The target is a response regulator transcription factor from the Terrabacteria group, and the sequence used here may represent a single domain of the protein.

Target sequence: MPLTKRELEIVRLIAHDMTTREIANTLFISERTVETHVTNMLNKLGLNSRVQLTRWFASIHDTGPIVAANDT

Its site comprises the helical residues Lys5, Arg6, Glu7, Leu27, Arg32, Thr33, Thr36, His37, Asn40, Asn43 and Lys44, together with the loop residues Thr4, Phe28, Ile29 and Ser30. The starting binder is an 89-residue minibinder that meets this surface with its first two helices.

Starting binder sequence: MSPEERYERQKRVYQEGDAAFHRLIDAQGDLSAEDPGRALDAFSAWADRVIDGEDPDAAISAYLDVLRDVGIDDANIERLEADLYEIVA

Modelled complex:
């Protein structure tokens, strides 16, 4: 169940530690809309929090073979 | 179109579109469909098409079709349609 283009923009901003207000201002939408996108992403991915969402994003969008590839 | 003009179009379309979307959702109240995210995705797709300079009639028609599919009442769709045409005017 893939994320939309807009959802990917939002999760990227969350991963850069932006608040809901900062994301809303950057994307020209209301905070309410940002939170609805977050809820939709959590539901699509079966996740429960922004922390889980940023971990998920890091796990699939990190194209570098860095420390994440080194999990044991 | 200059980058500044594109930025201002992007800002206006998203801000006004976001307000119109929430007026629609508030007027509809109870979305019986399990796809409130689908309606939100259709808004974003419409906004991107308008910002990219695509035919506004086609972009609006596609957005409204999704809203009909998720069960938004005709009266609320007509109100949104009027709002969308004001935004793209």
């Amino acid at each position: 169940m893939p994320l939309t283009k807009r959802e990917l923009e939002i999760v990227r901003l969350i991963a850069h530690d932006m608040t809901t207000r900062e994301i809303a201002n950057t994307l020209f939408i209301s905070e309410r809309t940002v939170e609805t996108h977050v809820t939709n992403m959590l539901n699509k991915l079966g996740l429960n929090s922004r922390v889980q969402l940023t971990r998920w994003f890091a796990s699939i969008h990190d194209t570098g073979p860095i420390v994440a590839a080194n999990d044991t | 179109m200059s980058p500044e003009e594109r930025y201002e179009r992007q800002k206006r379309v998203y801000q006004e579109g976001d307000a119109a979307f929430h007026r629609l959702i508030d007027a509809q109240g109870d979305l019986s469909a399990e796809d409130p995210g689908r309606a939100l995705d259709a808004f974003s797709a419409w906004a991107d098409r308008v910002i990219d300079g695509e035919d506004p009639d086609a972009a609006i028609s596609a957005y409204l079709d999704v809203l009909r599919d998720v069960g938004i009442d005709d009266a609320n769709i007509e109100r949104l349609e009027a709002d969308l045409y004001e935004i793209v005017a």

All structures here are models, so every effect on binding is a prediction rather than a measurement. Each trial edits the template, meaning the best design up to that point, and is compared with it. Only a variant that improves on the template replaces it.

In trial 1, the predicted binding outcome for p.Leu40Ser/p.Ser44Trp is a large loss. In the template, helix 2 of the binder rests Leu40 against target Thr36 and His37, and Ser44 against target Arg6. The variant has no reliable bound arrangement. Removing a nonpolar contact and forcing a bulky indole into a serine's space could each be responsible.

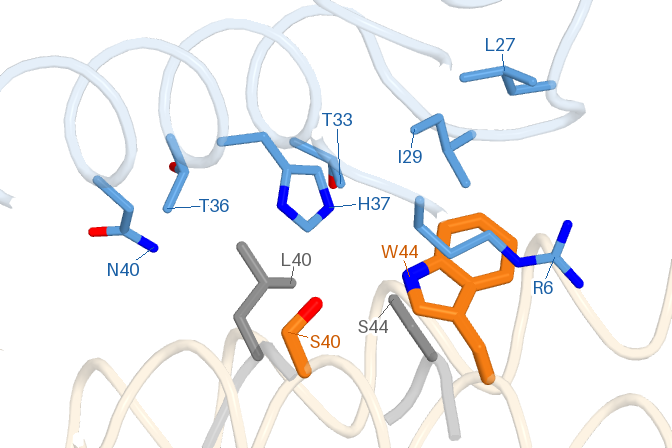
The p.Leu40Ser/p.Ser44Trp edits near target Arg6, Thr36 and His37, with old side chains in gray, new ones in orange and target residues in blue. In every panel, a dashed line is a polar contact in that particular model; the text goes by what most predictions agree on, which may be fewer bonds.

In trial 2, the modeled p.His22Asn/p.Gly37Pro variant binds more favorably than the template. Binder His22, on helix 1, hydrogen-bonds to target Arg32 and Thr33. Asn22 bonds to target Ser30 and Thr33 while still lying against Arg32, so its compact amide appears well matched to the hydroxyl pair. On helix 2, binder Pro37 makes fuller contact with target Asn40 than glycine does. Either edit may supply the gain, and both enter the template.

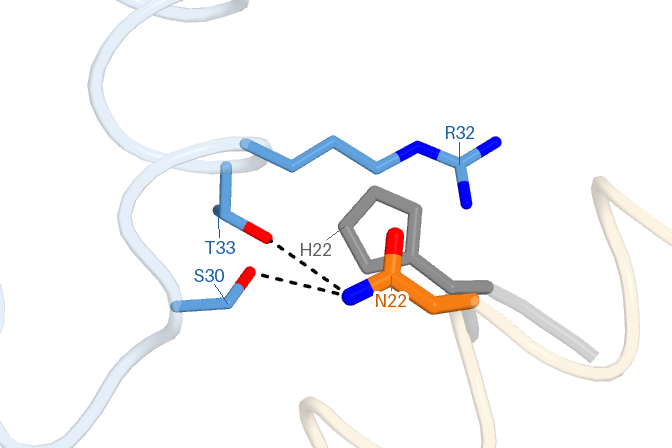
The p.His22Asn edit beside target Ser30, Arg32 and Thr33.

In trial 3, the computed result for p.Asp18Thr/p.Asp26Trp/p.Leu40Gln is severely impaired binding. The template's Asp18 hydrogen-bonds to the backbone of target Ser30 and to the Ser30 and Thr33 side chains, its Asp26 forms a salt bridge with target Arg32, and its Leu40 covers target Thr36 and His37. With both carboxylates gone and the leucine made polar, the model cannot place the binder with certainty. The damage cannot be assigned to any one edit.

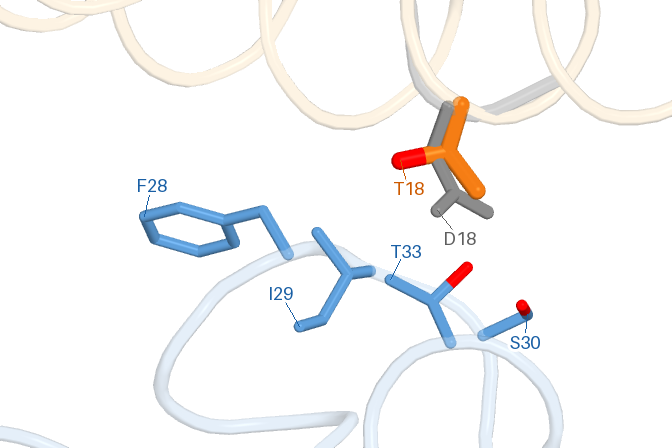
The p.Asp18Thr edit near target Ile29, Ser30 and Thr33, with the variant overlaid on the earlier design's pose.

In trial 4, with p.Leu40Trp/p.Asp48Gln in place, the binder is expected to hold the target much more loosely. Binder Trp40 contacts target Thr33 and Thr36, giving up the contact that leucine makes with target His37. Binder Asp48 only grazes target Lys5, and Gln48 makes no lasting contact. The indole may fit the leucine's space poorly, although the loss of a negative charge near a lysine could also contribute.

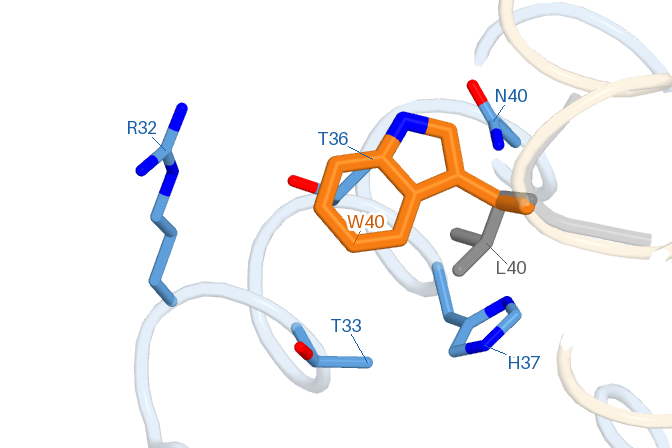
The p.Leu40Trp edit among target Thr33, Thr36 and His37.

In trial 5, the predicted outcome for p.Gln10Phe/p.Asp26Ser is a large loss relative to the template. Binder Phe10 lies against target Phe28, as the glutamine does, whereas binder Ser26 hardly reaches target Arg32 and cannot keep the salt bridge. Contacts also disappear between binder Asn22 and target Arg32, and between binder Ser44 and target Arg6. A plausible reading is that Asp26 holds the arginine against the binder and that an added aromatic ring does not compensate.

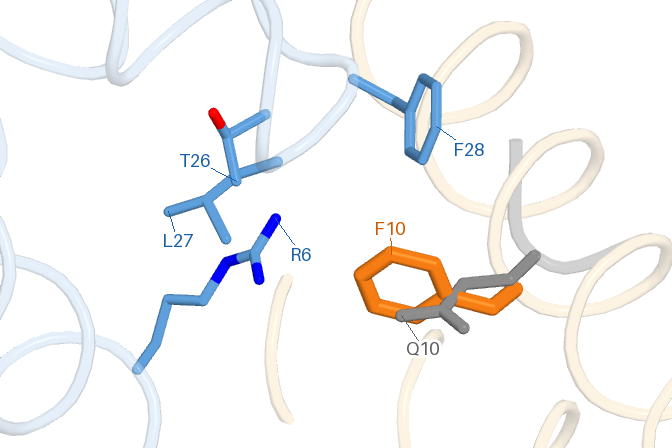
The p.Gln10Phe edit near target Leu27 and Phe28.

In trial 6, the p.Leu40Met/p.Asp41Ser/p.Ser44Asn variant is predicted to bind far less favorably than the template. Binder Met40 still meets target Thr36 and His37, and binder Asn44 still meets target Arg6. Only binder position 41 clearly changes, as serine retains little of the aspartate's contact with target Thr4. These small differences do not explain so large a decline.

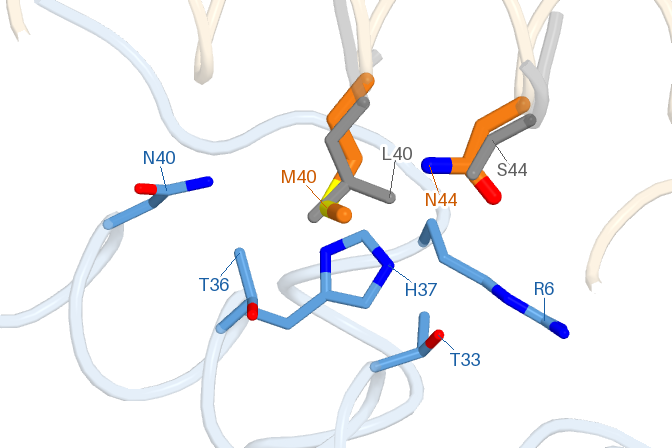
The p.Leu40Met/p.Ser44Asn edits near target Arg6, Thr36 and His37.

In trial 7, the model reports strongly impaired binding for p.Asn22Val/p.Pro37Gly. Binder Val22 stays against target Arg32, but its hydrocarbon side chain cannot reproduce the asparagine's hydrogen bonds to target Ser30 and Thr33. Binder Gly37 also gives up most of the proline's contact with target Asn40. Leaving the two hydroxyls without this partner is a likely cost, though the edits are not tested separately.

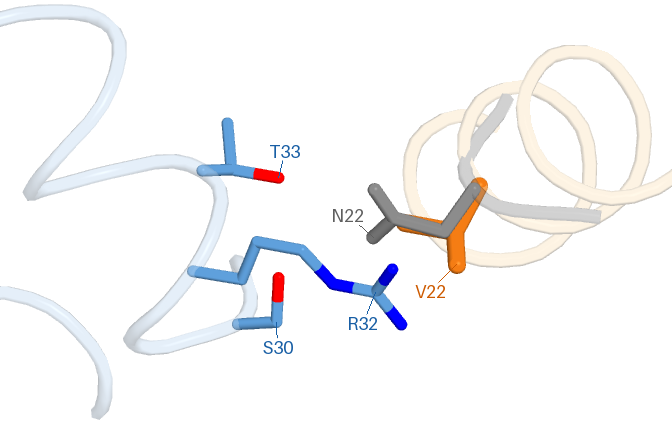
The p.Asn22Val edit beside target Ser30, Arg32 and Thr33.

In trial 8, once p.Gln10Met/p.Lys11Asn/p.Asn22Leu is introduced, the binder is predicted to bind much more weakly. The template's Gln10 and Lys11 both flank target Phe28, and its Asn22 bonds to target Ser30 and Thr33. No dependable complex emerges for the variant. Leucine resembles asparagine in size but offers no side-chain hydrogen bonds, and shortening the lysine may also uncover part of the target's aromatic ring.

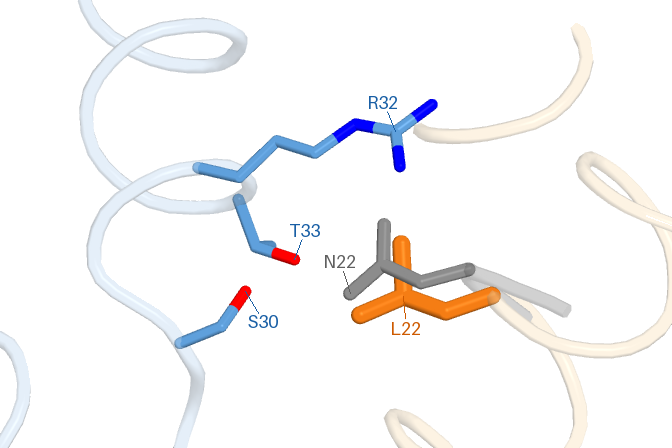
The p.Asn22Leu edit near target Ser30, Arg32 and Thr33.

In trial 9, the computed binding outcome for p.Pro36Leu/p.Pro37Gly/p.Gly53Glu is a gain. Binder Pro36 has no persistent contact with the target, whereas Leu36 reaches target Thr36, whose methyl group suits a nonpolar neighbor. Binder Gly37 only brushes target Asn40, but binder Asp41 gains a hydrogen bond to that residue. Binder loop position 53 remains out of contact. The new leucine contact and hydrogen bond are plausible sources of the gain, and Pro37 is evidently dispensable in this combination. All three edits are carried forward.

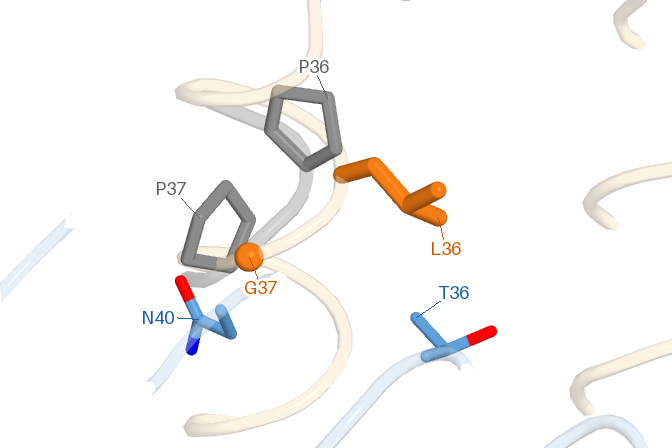
The p.Pro36Leu/p.Pro37Gly edits near target Thr36 and Asn40.

In trial 10, the p.Asn22Glu/p.Gly37Val/p.Ser44Asp variant is predicted to bind less favorably than the template. Binder Glu22 keeps the hydrogen bond to target Ser30 but loses target Thr33 and Arg32. Binder Val37 adds contacts with target Met1, Asn40 and Lys44, and binder Asp44 bonds to target Thr4 while remaining against Arg6. Meanwhile, the bond from binder Asp41 to target Asn40 disappears. The added contacts seem not to repay the lost ones.

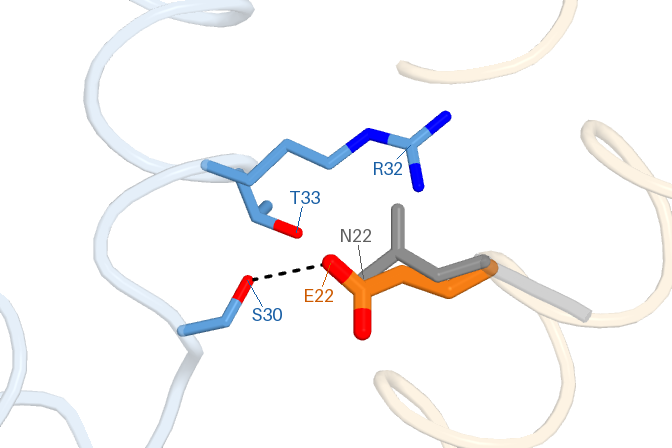
The p.Asn22Glu edit beside target Ser30, Arg32 and Thr33.

In trial 11, the model output for p.Tyr7His/p.Asp41Asn is essentially unaltered binding. Binder His7 takes over the tyrosine's contact with target Phe28. Binder Asn41 still touches target Thr4, but lacks the aspartate's hydrogen bond to target Asn40 and salt bridge to target Lys44. It also removes a negative charge from beside target Glu7, so lost attraction and relieved repulsion may roughly cancel. The template is retained.

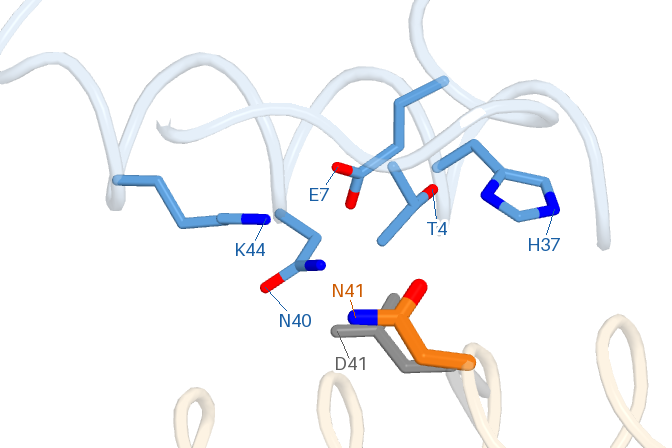
The p.Asp41Asn edit among target Thr4, Glu7, Asn40 and Lys44.

In trial 12, with p.Asp18Gln/p.Asn22Glu, the binder is expected to engage the target far more loosely. The template's Asp18 and Asn22 sit about one helical turn apart, and both hydrogen-bond to target Ser30 and Thr33. Lengthening both leaves the binding mode unresolved. Because Glu22 is compatible with a defined complex in trial 10, suspicion falls on Gln18, although the accompanying edits differ.

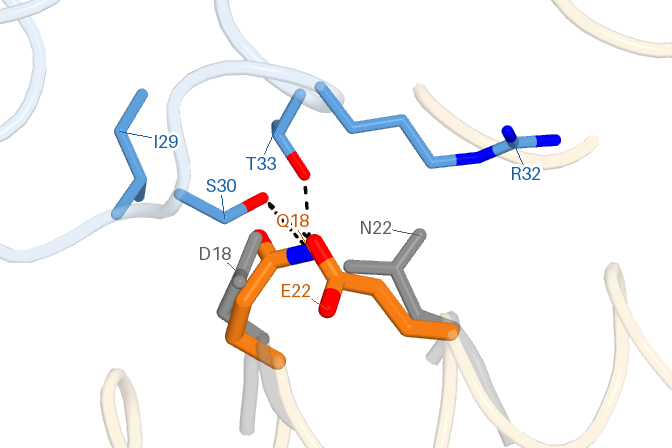
The p.Asp18Gln/p.Asn22Glu edits near target Ile29, Ser30, Arg32 and Thr33.

In trial 13, the predicted outcome for p.Asn22Tyr/p.Leu40Gln is a large loss. The model finds no trustworthy placement for the binder. Tyrosine probably carries its hydroxyl too far out to replace the bonds from binder Asn22 to target Ser30 and Thr33. Glutamine, meanwhile, puts a polar amide where binder Leu40 lies against target Thr36 and His37, so both helices may be affected.

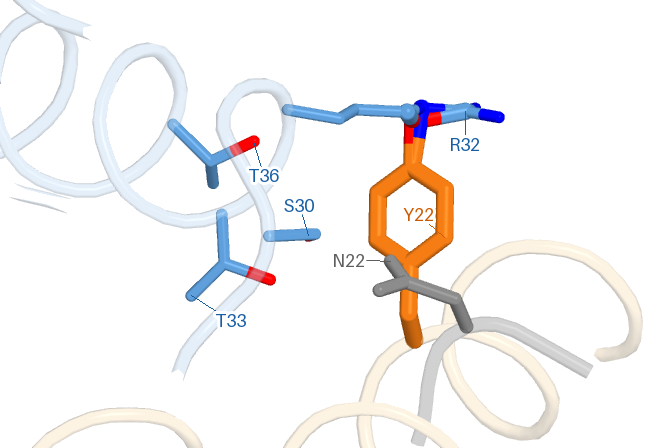
The p.Asn22Tyr edit near target Ser30, Arg32, Thr33 and Thr36.

In trial 14, the modeled p.Asn22His/p.Leu40Ala variant binds much less favorably than the template. The restored binder His22 bonds to target Ser30 and touches Arg32, but misses Thr33. Binder Ala40 is too short to keep more than slight contact with target Thr36 and His37, and a new contact between binder Phe43 and target Ile29 does not rescue the design. Since the starting binder also carries His22, the shortened leucine is a reasonable suspect, but the reversion may share the cost.

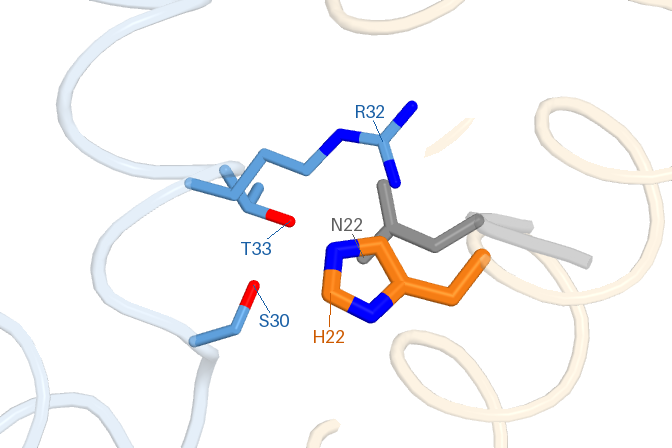
The p.Asn22His edit beside target Ser30, Arg32 and Thr33.

In trial 15, the computed result for p.Lys11Ile/p.Asp18Leu/p.Asn22Tyr is greatly impaired binding. The edits replace binder Lys11, next to target Phe28, and both binder residues that hydrogen-bond to target Ser30 and Thr33. The variant's position on the target is uncertain. Greasier side chains would probably shield these polar target groups from water without satisfying them.

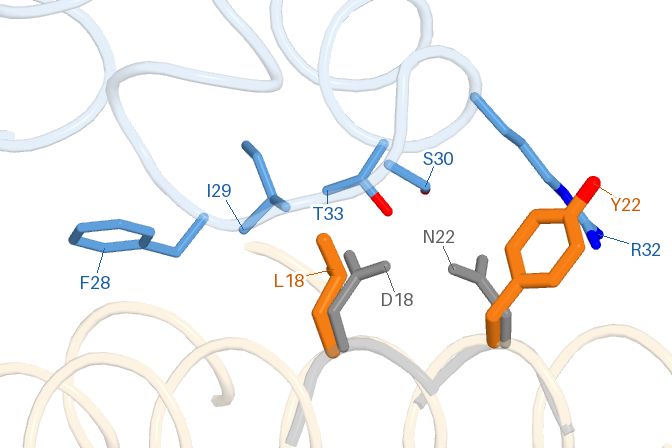
The p.Asp18Leu/p.Asn22Tyr edits near target Ile29, Ser30, Arg32 and Thr33, with the variant overlaid on the earlier design's pose.

In trial 16, once p.Tyr14Phe/p.Asn22Lys/p.Ser44Thr is applied, the binder is predicted to bind far more weakly. In the template, Tyr14 spans target Arg6, Phe28 and Ile29, and Ser44 also meets Arg6. The variant yields no credible complex. Binder Lys22 would replace a short hydrogen-bonding amide with a long cation beside target Arg32, making it the most obvious liability. The subtler changes, a lost hydroxyl and an added methyl, cannot be judged separately.

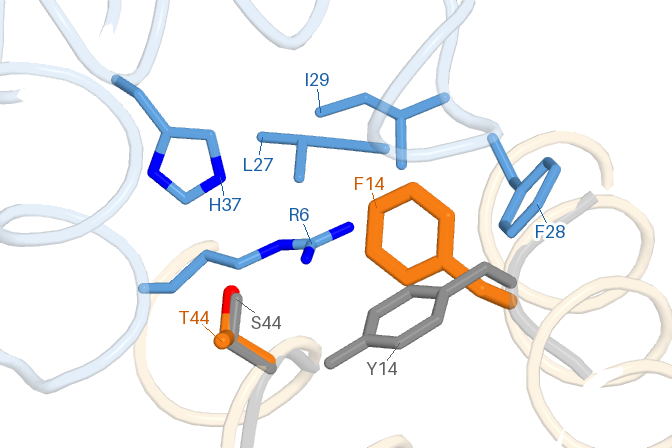
The p.Tyr14Phe/p.Ser44Thr edits near target Arg6, Phe28, Ile29 and His37, with the variant overlaid on the earlier design's pose.

In trial 17, the expected binding outcome for p.Asp18Glu/p.Ser44Glu is a large loss. The model fails to settle on a bound orientation, even though binder position 18 keeps its charge and binder Glu44 might seem a natural partner for target Arg6. The aspartate's bonds to target Ser30 and Thr33 may depend on its exact reach, or glutamate may be too large for the serine's place.

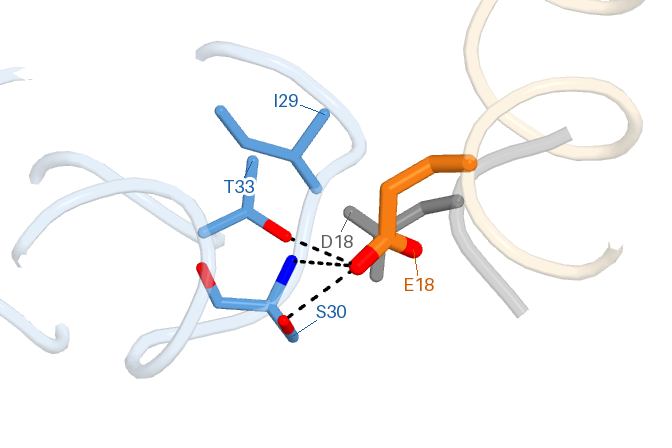
The p.Asp18Glu edit near target Ile29, Ser30 and Thr33.

In trial 18, the p.Gln15Leu/p.Ser44Asn variant is computed to bind far less favorably than the template. Binder Leu15 preserves both the contact and the backbone-to-backbone hydrogen bond with target Phe28. Binder Asn44 stays against target Arg6 and adds a hydrogen bond to target His37, while binder Asp41 loses contact with target Thr4. The contacts account poorly for a loss of this size, although Asn44 and a weakened Thr4 contact also coincide in trial 6.

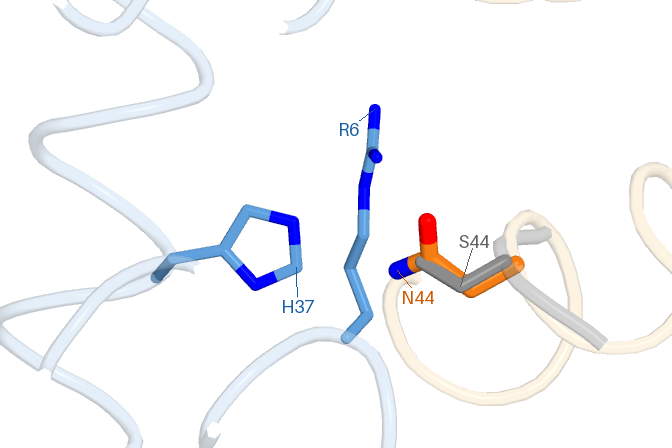
The p.Ser44Asn edit near target Arg6 and His37.

In trial 19, the model output for p.Ile25Val/p.Asp41Glu is improved binding. Binder Val25, like the isoleucine, only skims target Arg32. Binder Glu41 keeps the aspartate's contact with target Thr4, hydrogen bond to Asn40 and salt bridge with Lys44, and it remains near the like charge of target Glu7. The longer side chain may make these interactions with less strain, but the unchanged contacts do not identify the cause. Both edits are adopted.

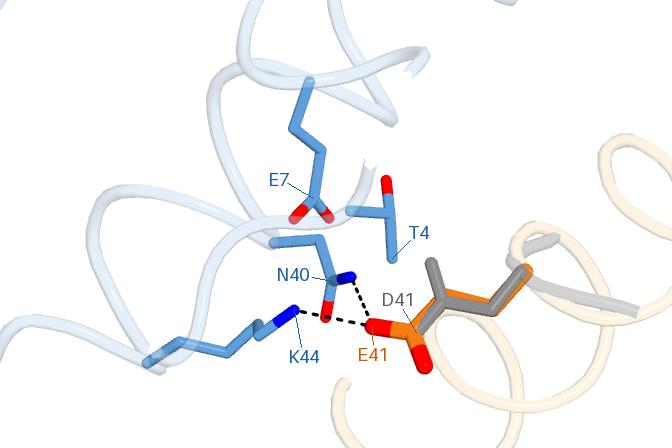
The p.Asp41Glu edit among target Thr4, Glu7, Asn40 and Lys44.

The trial 19 variant is the best design overall. It differs from the starting binder by p.His22Asn/p.Ile25Val/p.Pro36Leu/p.Asp41Glu/p.Gly53Glu, with position 37 back at glycine. It is predicted to bind far better than the start, and its interface is modeled with confidence.

Final binder sequence: MSPEERYERQKRVYQEGDAAFNRLVDAQGDLSAEDLGRALEAFSAWADRVIDEEDPDAAISAYLDVLRDVGIDDANIERLEADLYEIVA

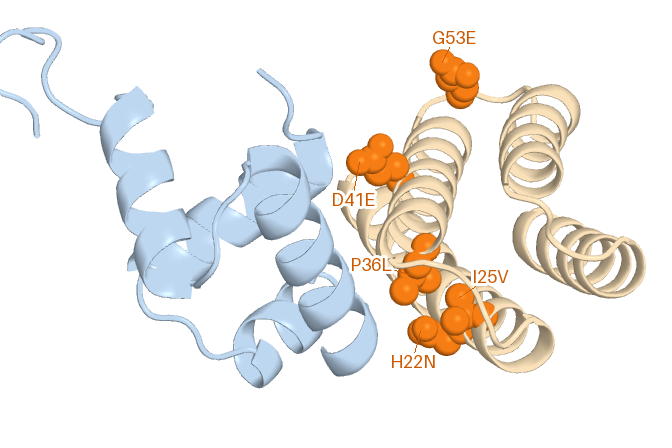
The whole final complex, with the target in pale blue, the binder in pale orange and side chains that differ from the start as orange spheres.

Because every trial combines edits, the preferences at individual positions are inferences. On binder helix 1, the predictions favor short polar side chains facing target Ser30, Arg32 and Thr33. Asp18 and Asn22 supply the hydrogen bonds, with Asn22 also bonding to Arg32 in the final model, and Asp26 supplies the salt bridge. Every variant that replaces Asp18 loses a well-defined complex, and longer, aromatic or nonpolar replacements for Asn22 appear only in poorer designs. Target Phe28 is surrounded by binder Tyr7, Gln10, Lys11, Tyr14 and Gln15. Histidine appears tolerable at position 7, but no variant that makes this group more hydrophobic improves the prediction.

On binder helix 2, the predictions favor leucines at positions 36 and 40, the first against target Thr36 and the second against target Thr36 and His37. They also favor glutamate at binder position 41, within reach of target Thr4, Asn40 and Lys44, and a small serine at binder position 44 beside target Arg6. The changes they argue against are altering the reach or charge of binder Asp18, removing the charge of Asp26, exchanging Leu40 for a smaller, bulkier, more flexible or polar residue, and enlarging Ser44, even when the larger side chain adds a hydrogen bond.